Side-chain replacements in a nanobody against importin subunit beta-3

The target was importin subunit beta-3 from Coemansia.

Target sequence: MSSYEQTAALLKGLMSNLMSTDNNVRSQAETALNSEWRDVQPQTLLGSLAFLVHRDNEATARAFAAVLLRRIAFQDVKAGDNKEDERTVWSLVPNGVHQAVKNELLGALKDETDRGTRHKLCDTISEITNNEGKNALVFSV

Starting nanobody, numbered sequentially along the chain: QVQLQESGGGLVQAGGSLRLSCAVSGITVSDYSFYWYRQAPGKQRELVAIIFINGKTAYADSAKGRFTISRDNTKNTVYLQMDNLKPEDTAVYYCNALSTDDKYWGQGTQVTVSS

Here is the predicted structure of the unmutated complex.
């Protein structure tokens, strides 16, 4: 069992609360995502989201994971207070994580049959491609 | 002053059970989400179980089916029931309370599972 698969269930629980109509539930989930995942274990976060994009049984969860992956990966990470540091979460994780994410997304592109979910998946693949140049995803296939 | 005090750890044989408690003062447990983390020597801290503010729970796959997180609002306490324990569950277990504005940690309780 991959470490991404092992932690994906925890992350799916958090994602459910990120979609809550209750503002307090949603706000706490956003704080947790940032403080307990993005800031502490960004490698696990990106890998587990990619796992959910490809492997989760629910189309809504796959679609939301794709949107969340794109949003988190390309958030600016503030290293200080000035000069508007432009580093992204994607740039701060190792290349092995990039490859694992790309492999899951390409597998998801092959397997995904839900039209709405496929649209979100394609948006996420496009943003990764734009940030790394064209050959990143083409080369890995 | 906010305090989270873990207890209930100890030495147990593989296949055994332990119930960890996180006694909370200075805040109301129903206003917070609670997280149980564990850390084995030389390893990164890992998240094991969550109880969200709305009462929903989530578990790492390594804990699913064996561990149960719960809270008792009357006692202002969060629990982790751990069944069918394995040597790989050996770690210091920490409770963590989280809200939009605040994060609090307990000091940890040692769980040791012998073969």

However plausible they look, all the structures and binding effects described here were computed rather than measured.

1. The first design replaced S with N at position 99, in the binder's CDR3 loop, where serine only grazed target Q28 and T31. With this replacement, the binder was expected to bind far less tightly. The complex could not be modelled reliably, and the serine's faint contacts did not explain so large a loss. The starting nanobody remained the parent sequence.

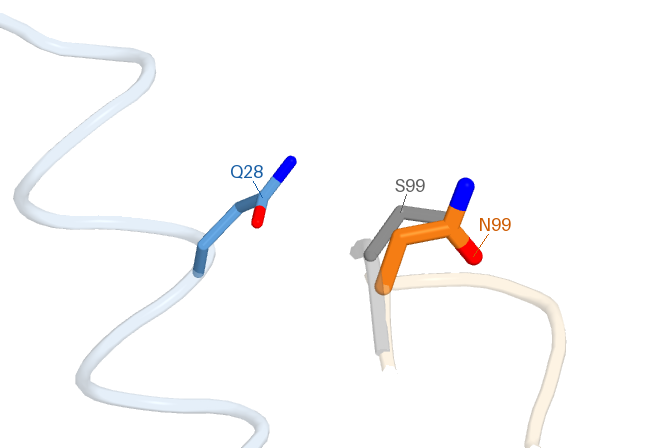
S to N at binder position 99 beside target Q28, with the old side chain in gray, the new one in orange and the target in blue. Throughout, dashed lines are the polar contacts of just the one model drawn; the text goes by what most predictions agree on, which may be fewer bonds.

2. L was changed to N at position 98 in CDR3. The leucine had rested against target T31 and A32. As I read the prediction, this was a large loss for binding, and it was dropped. No dependable binding arrangement emerged. Asparagine is close to leucine in size but polar, so it was probably a poor cover for the methyl groups of those target residues.

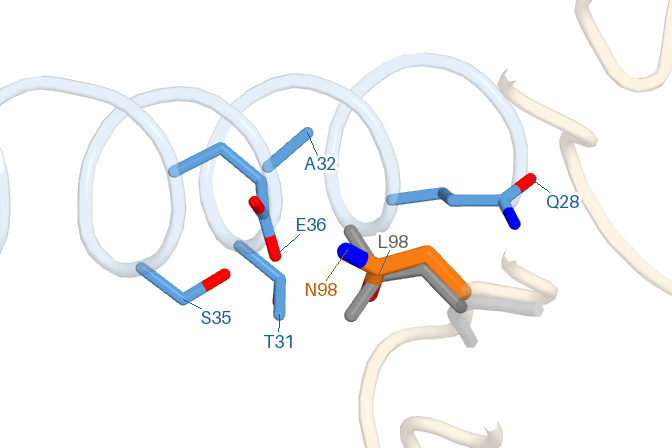
L to N at binder position 98, with target Q28, T31, A32, S35 and E36.

3. The next replacement was S to L at position 33 in CDR1, where serine hydrogen-bonded to target Q28. The variant's predicted grip was about as tight as before, and the parent sequence stayed. Leucine lay against Q28 without the hydrogen bond. Binder I53 reached target N24, binder A58 took over from F52 at target G13, and binder S62 gained a backbone hydrogen bond to target Q6. The gains and losses may have cancelled.

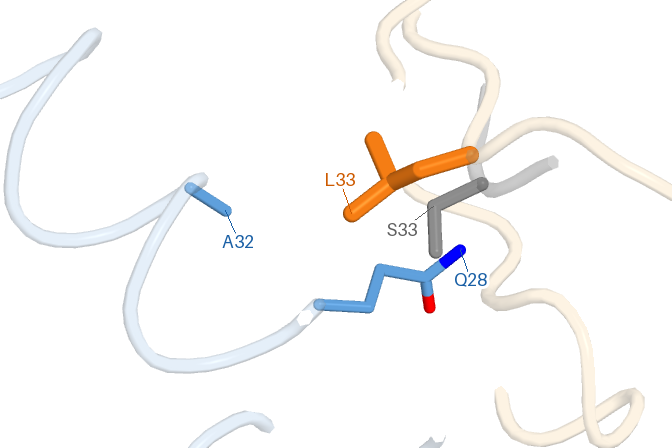
S to L at binder position 33, with target Q28 and A32.

4. S became T at position 99, the CDR3 serine that brushed target Q28 and T31. The variant's computed affinity sank far below that of the parent sequence, which was retained. Its placement on the target was uncertain. Threonine keeps the hydroxyl and adds only a methyl group, and the contacts offered no explanation for the drop.

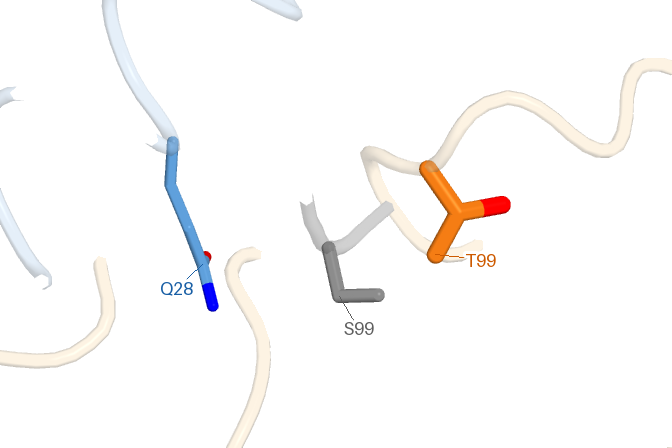
S to T at binder position 99, laid onto the parent's pose near target Q28.

5. This design changed I to Y at position 53 in CDR2, where isoleucine sat against target V25 and Q28. From what the model said, the replacement likely diminished binding greatly, and it was not kept. There was no trustworthy structure to inspect. The long aromatic side chain may have been too bulky for a spot that accommodated a compact aliphatic one.

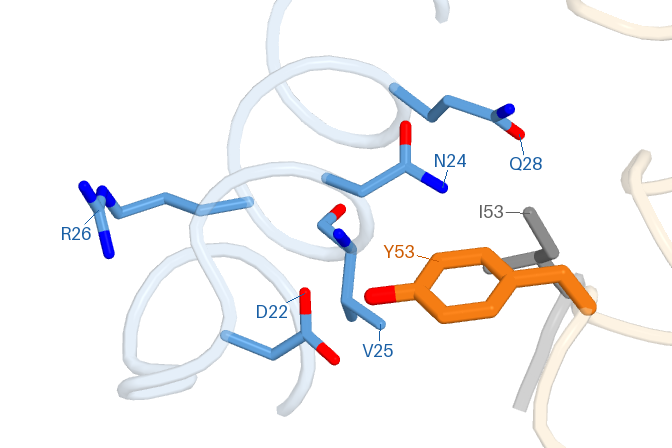
I to Y at binder position 53, overlaid on the parent's pose with target D22, N24, V25, R26 and Q28.

6. F was replaced with Y at position 52 in CDR2. The phenyl ring had covered target G13, L14 and N17. On a quick pass, the replacement seemed to hurt predicted binding badly, and it was set aside. The binder found no convincing position. Glycine leaves room for a ring to lie close to the target helix, and an added hydroxyl might have clashed there or been buried without a partner.

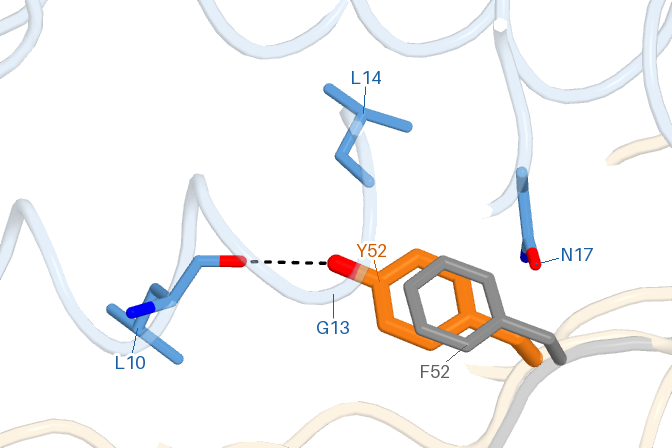
F to Y at binder position 52, with target L10, G13, L14 and N17.

7. Changing F to G at position 52 removed the same ring from target G13, L14 and N17. With glycine there, the binder was expected to bind much less tightly, so the parent sequence stood. No reliable complex resulted. Glycine presumably left that stretch of helix uncovered, and may also have loosened CDR2.

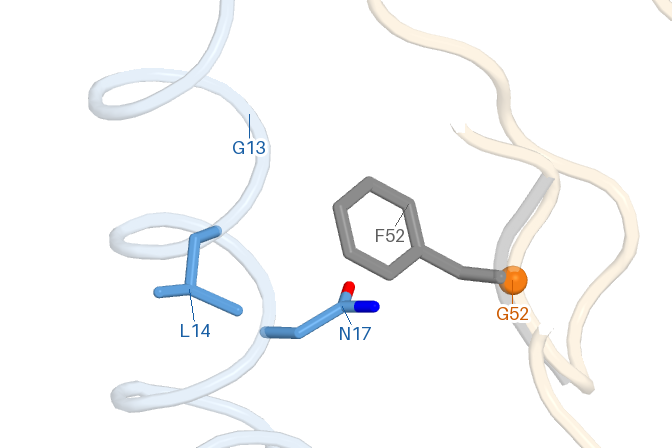
F to G at binder position 52, superimposed on the parent's pose with target G13, L14 and N17.

8. D was changed to K at position 101, reversing the charge of a CDR3 residue with no lasting target contact. The way I saw it, this was a large gain for predicted binding, and the design became the parent sequence. Lysine made no persistent contact either. However, binder L98 now met target E36 and binder T100 settled against target S27 and Q28, while binder D31 lost its backbone hydrogen bond to Q28. The benefit was probably indirect, through a shifted loop or less repulsion from acidic target residues such as E36.

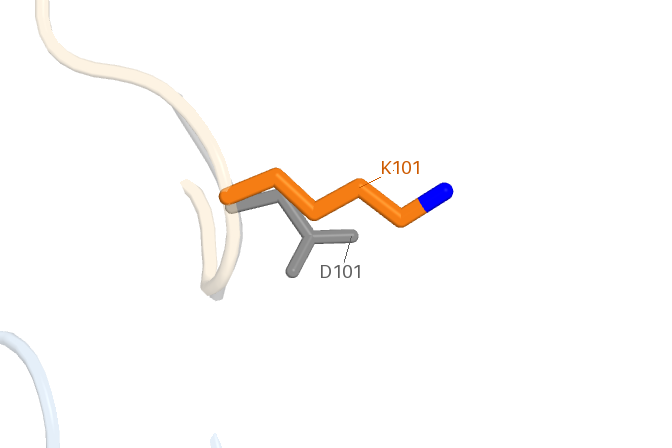
D to K at binder position 101, with no target residue close enough to be drawn.

9. On the K101 parent sequence, T became I at position 100, where threonine touched target S27 and Q28. The variant's modelled grip was looser than before, and threonine was kept. Isoleucine touched the same residues, so the contacts alone did not account for the loss. A small hydroxyl-bearing side chain may have suited these polar neighbours better than a larger hydrocarbon.

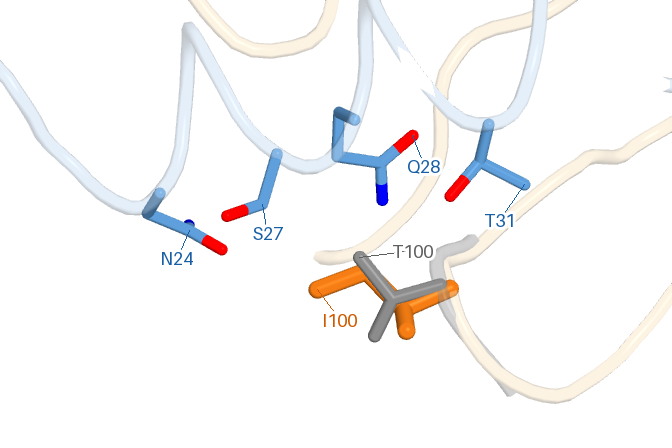
T to I at binder position 100, with target N24, S27, Q28 and T31.

10. S was replaced with N at position 33, where serine by now only skimmed target Q28. The variant's predicted affinity fell below that of the parent sequence, and it was discarded. Yet N33 formed a backbone hydrogen bond to Q28, and binder D31 regained its own. These additions left the decline unexplained, though stripping water from the amide may have cost more than they returned.

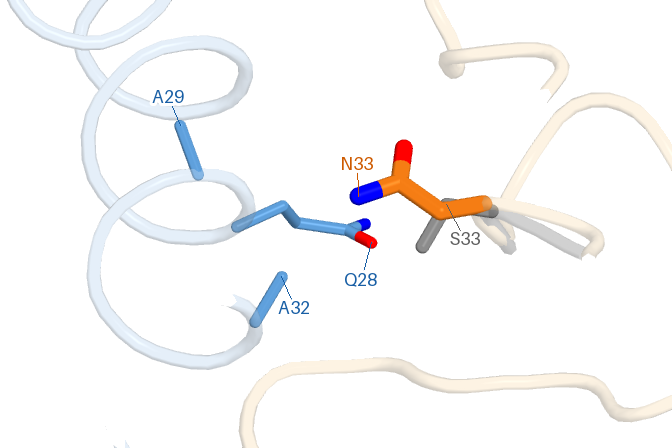
S to N at binder position 33, with target Q28, A29 and A32.

11. This design changed Y to R at position 35 in CDR1, where tyrosine leaned on target E36 and W37. According to the model, the replacement likely weakened binding sharply, and the parent sequence was unchanged. No well-defined complex was obtained. Although arginine could in principle pair with E36, it probably could not stand in for the ring's broad packing surface.

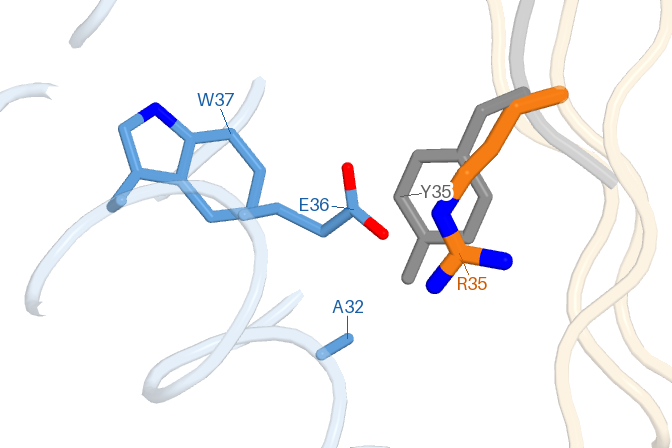
Y to R at binder position 35, with target A32, E36 and W37.

12. N became R at position 96 in CDR3, where asparagine scarcely reached target E36. At a quick look, the replacement seemed to help computed binding, and it joined K101 in the parent sequence. Arginine lay along E36 and formed a salt bridge with it, while binder K103 lost its own bridge to that residue. Binder D31 recovered its backbone hydrogen bond to target Q28, but hydrogen bonds from binder K56 to target S16 and between the backbones of binder D61 and target Q6 disappeared. Arginine's reach and charge apparently outweighed those losses.

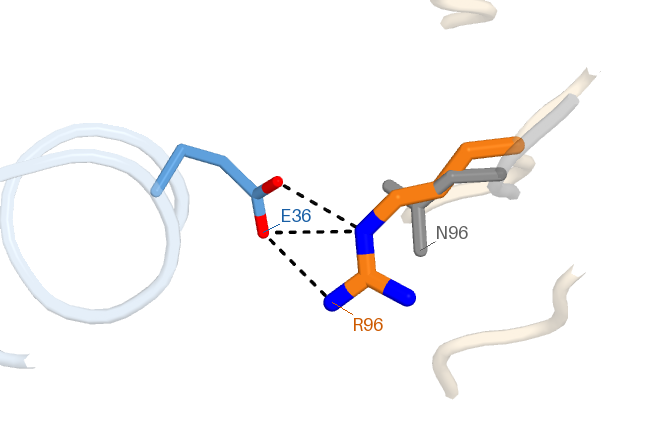
N to R at binder position 96, with target E36.

13. With R96 and K101 in place, F to G at position 52 was tried again. The ring here rested on target G13 and L14. With this replacement, the binder was expected to bind far less tightly, and phenylalanine stayed. Glycine made no stable contact, and binder N54 lost its hydrogen bond to target N17. New contacts from binder I53, D61 and L98 to target N24, Q6 and T31, respectively, seemed unable to make up for the missing ring.

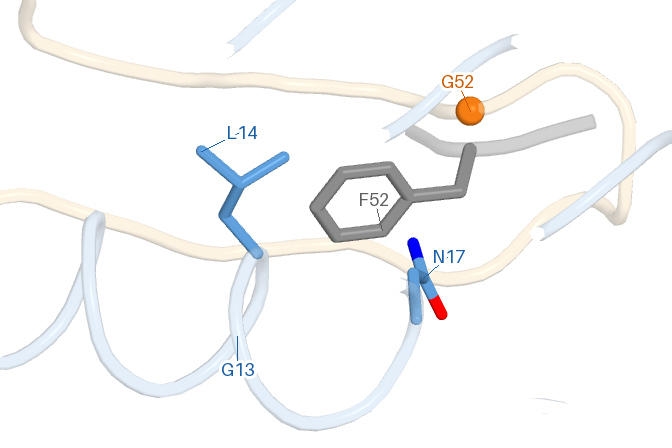
F to G at binder position 52, with target G13, L14 and N17.

14. S to T at position 99 was also revisited on this parent sequence, where serine still lightly touched target Q28 and T31. To my eye, the prediction made it a non-event for binding, and it was not adopted. Threonine kept the same marginal contacts. The contrast with design 4 suggested that CDR3 tolerated the extra methyl group better once R96 and K101 were present.

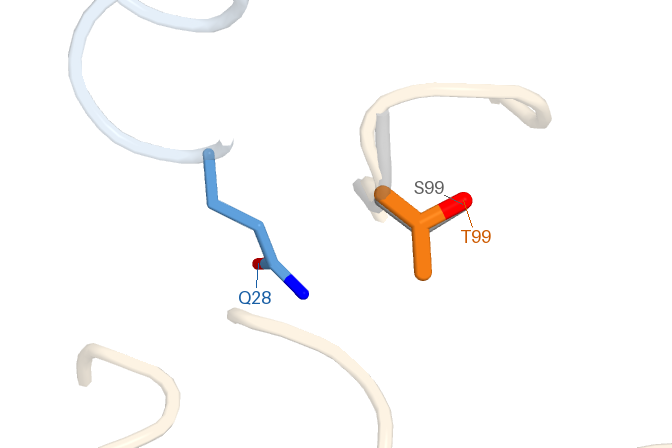
S to T at binder position 99, with target Q28.

15. S was changed to A at position 99, removing the hydroxyl from the residue that skirted target Q28 and T31. The variant's predicted grip was essentially no tighter or looser than before, so serine was retained. Alanine remained just as peripheral. Binder T100 traded its packing against target S27 and Q28 for a hydrogen bond to S27 and a backbone hydrogen bond to T31, and binder D61 regained its backbone bond with target Q6. The serine hydroxyl appeared dispensable in this background.

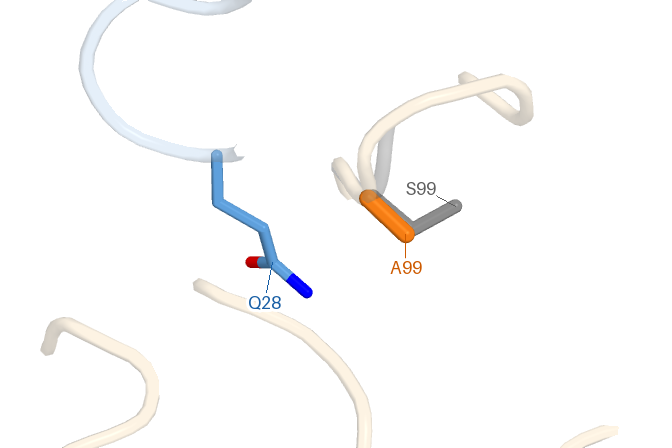
S to A at binder position 99, with target Q28.

The best overall was design 12, which carried D to K at position 101 and N to R at position 96. It was predicted to bind far better than the starting nanobody, with a confidently modelled interface.

Final sequence: QVQLQESGGGLVQAGGSLRLSCAVSGITVSDYSFYWYRQAPGKQRELVAIIFINGKTAYADSAKGRFTISRDNTKNTVYLQMDNLKPEDTAVYYCRALSTKDKYWGQGTQVTVSS

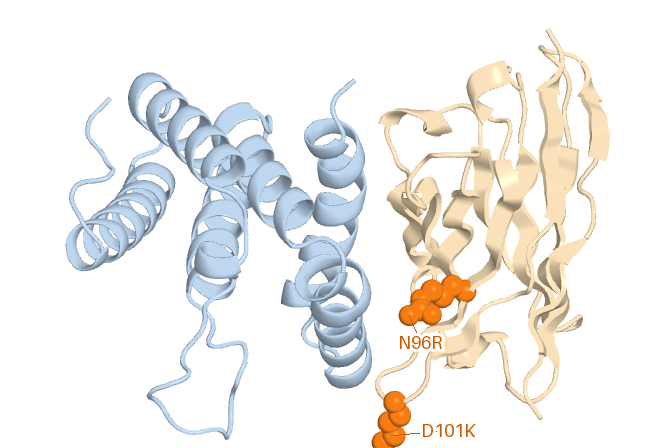
The whole final complex, with the target in pale blue, the binder in pale orange and the side chains that differ from the start as orange spheres.

The predictions favored a binder that laid fitted nonpolar side chains against the target helices. Binder F52 covered target G13 and L14, I53 met V25 and Q28, L98 met A32 and E36, and the Y35 ring also rested on E36. Binder L47, I50, A58 and A60 gathered around target L10, while binder Y37, N54 and S62 hydrogen-bonded to target E36, N17 and Q6, respectively, though none of these positions was varied. In CDR3, the predictions preferred arginine at 96 to pair with target E36, lysine over aspartate at 101 even without direct contact, and a small polar threonine at 100 beside target S27 and Q28.

They argued against removing or hydroxylating the ring at binder position 52, and against tyrosine at 53, arginine at 35, isoleucine at 100 and asparagine at 33 or 98. Position 99 was safest as serine: asparagine and threonine were heavily disfavored in the starting nanobody, and threonine and alanine were merely tolerated alongside R96 and K101.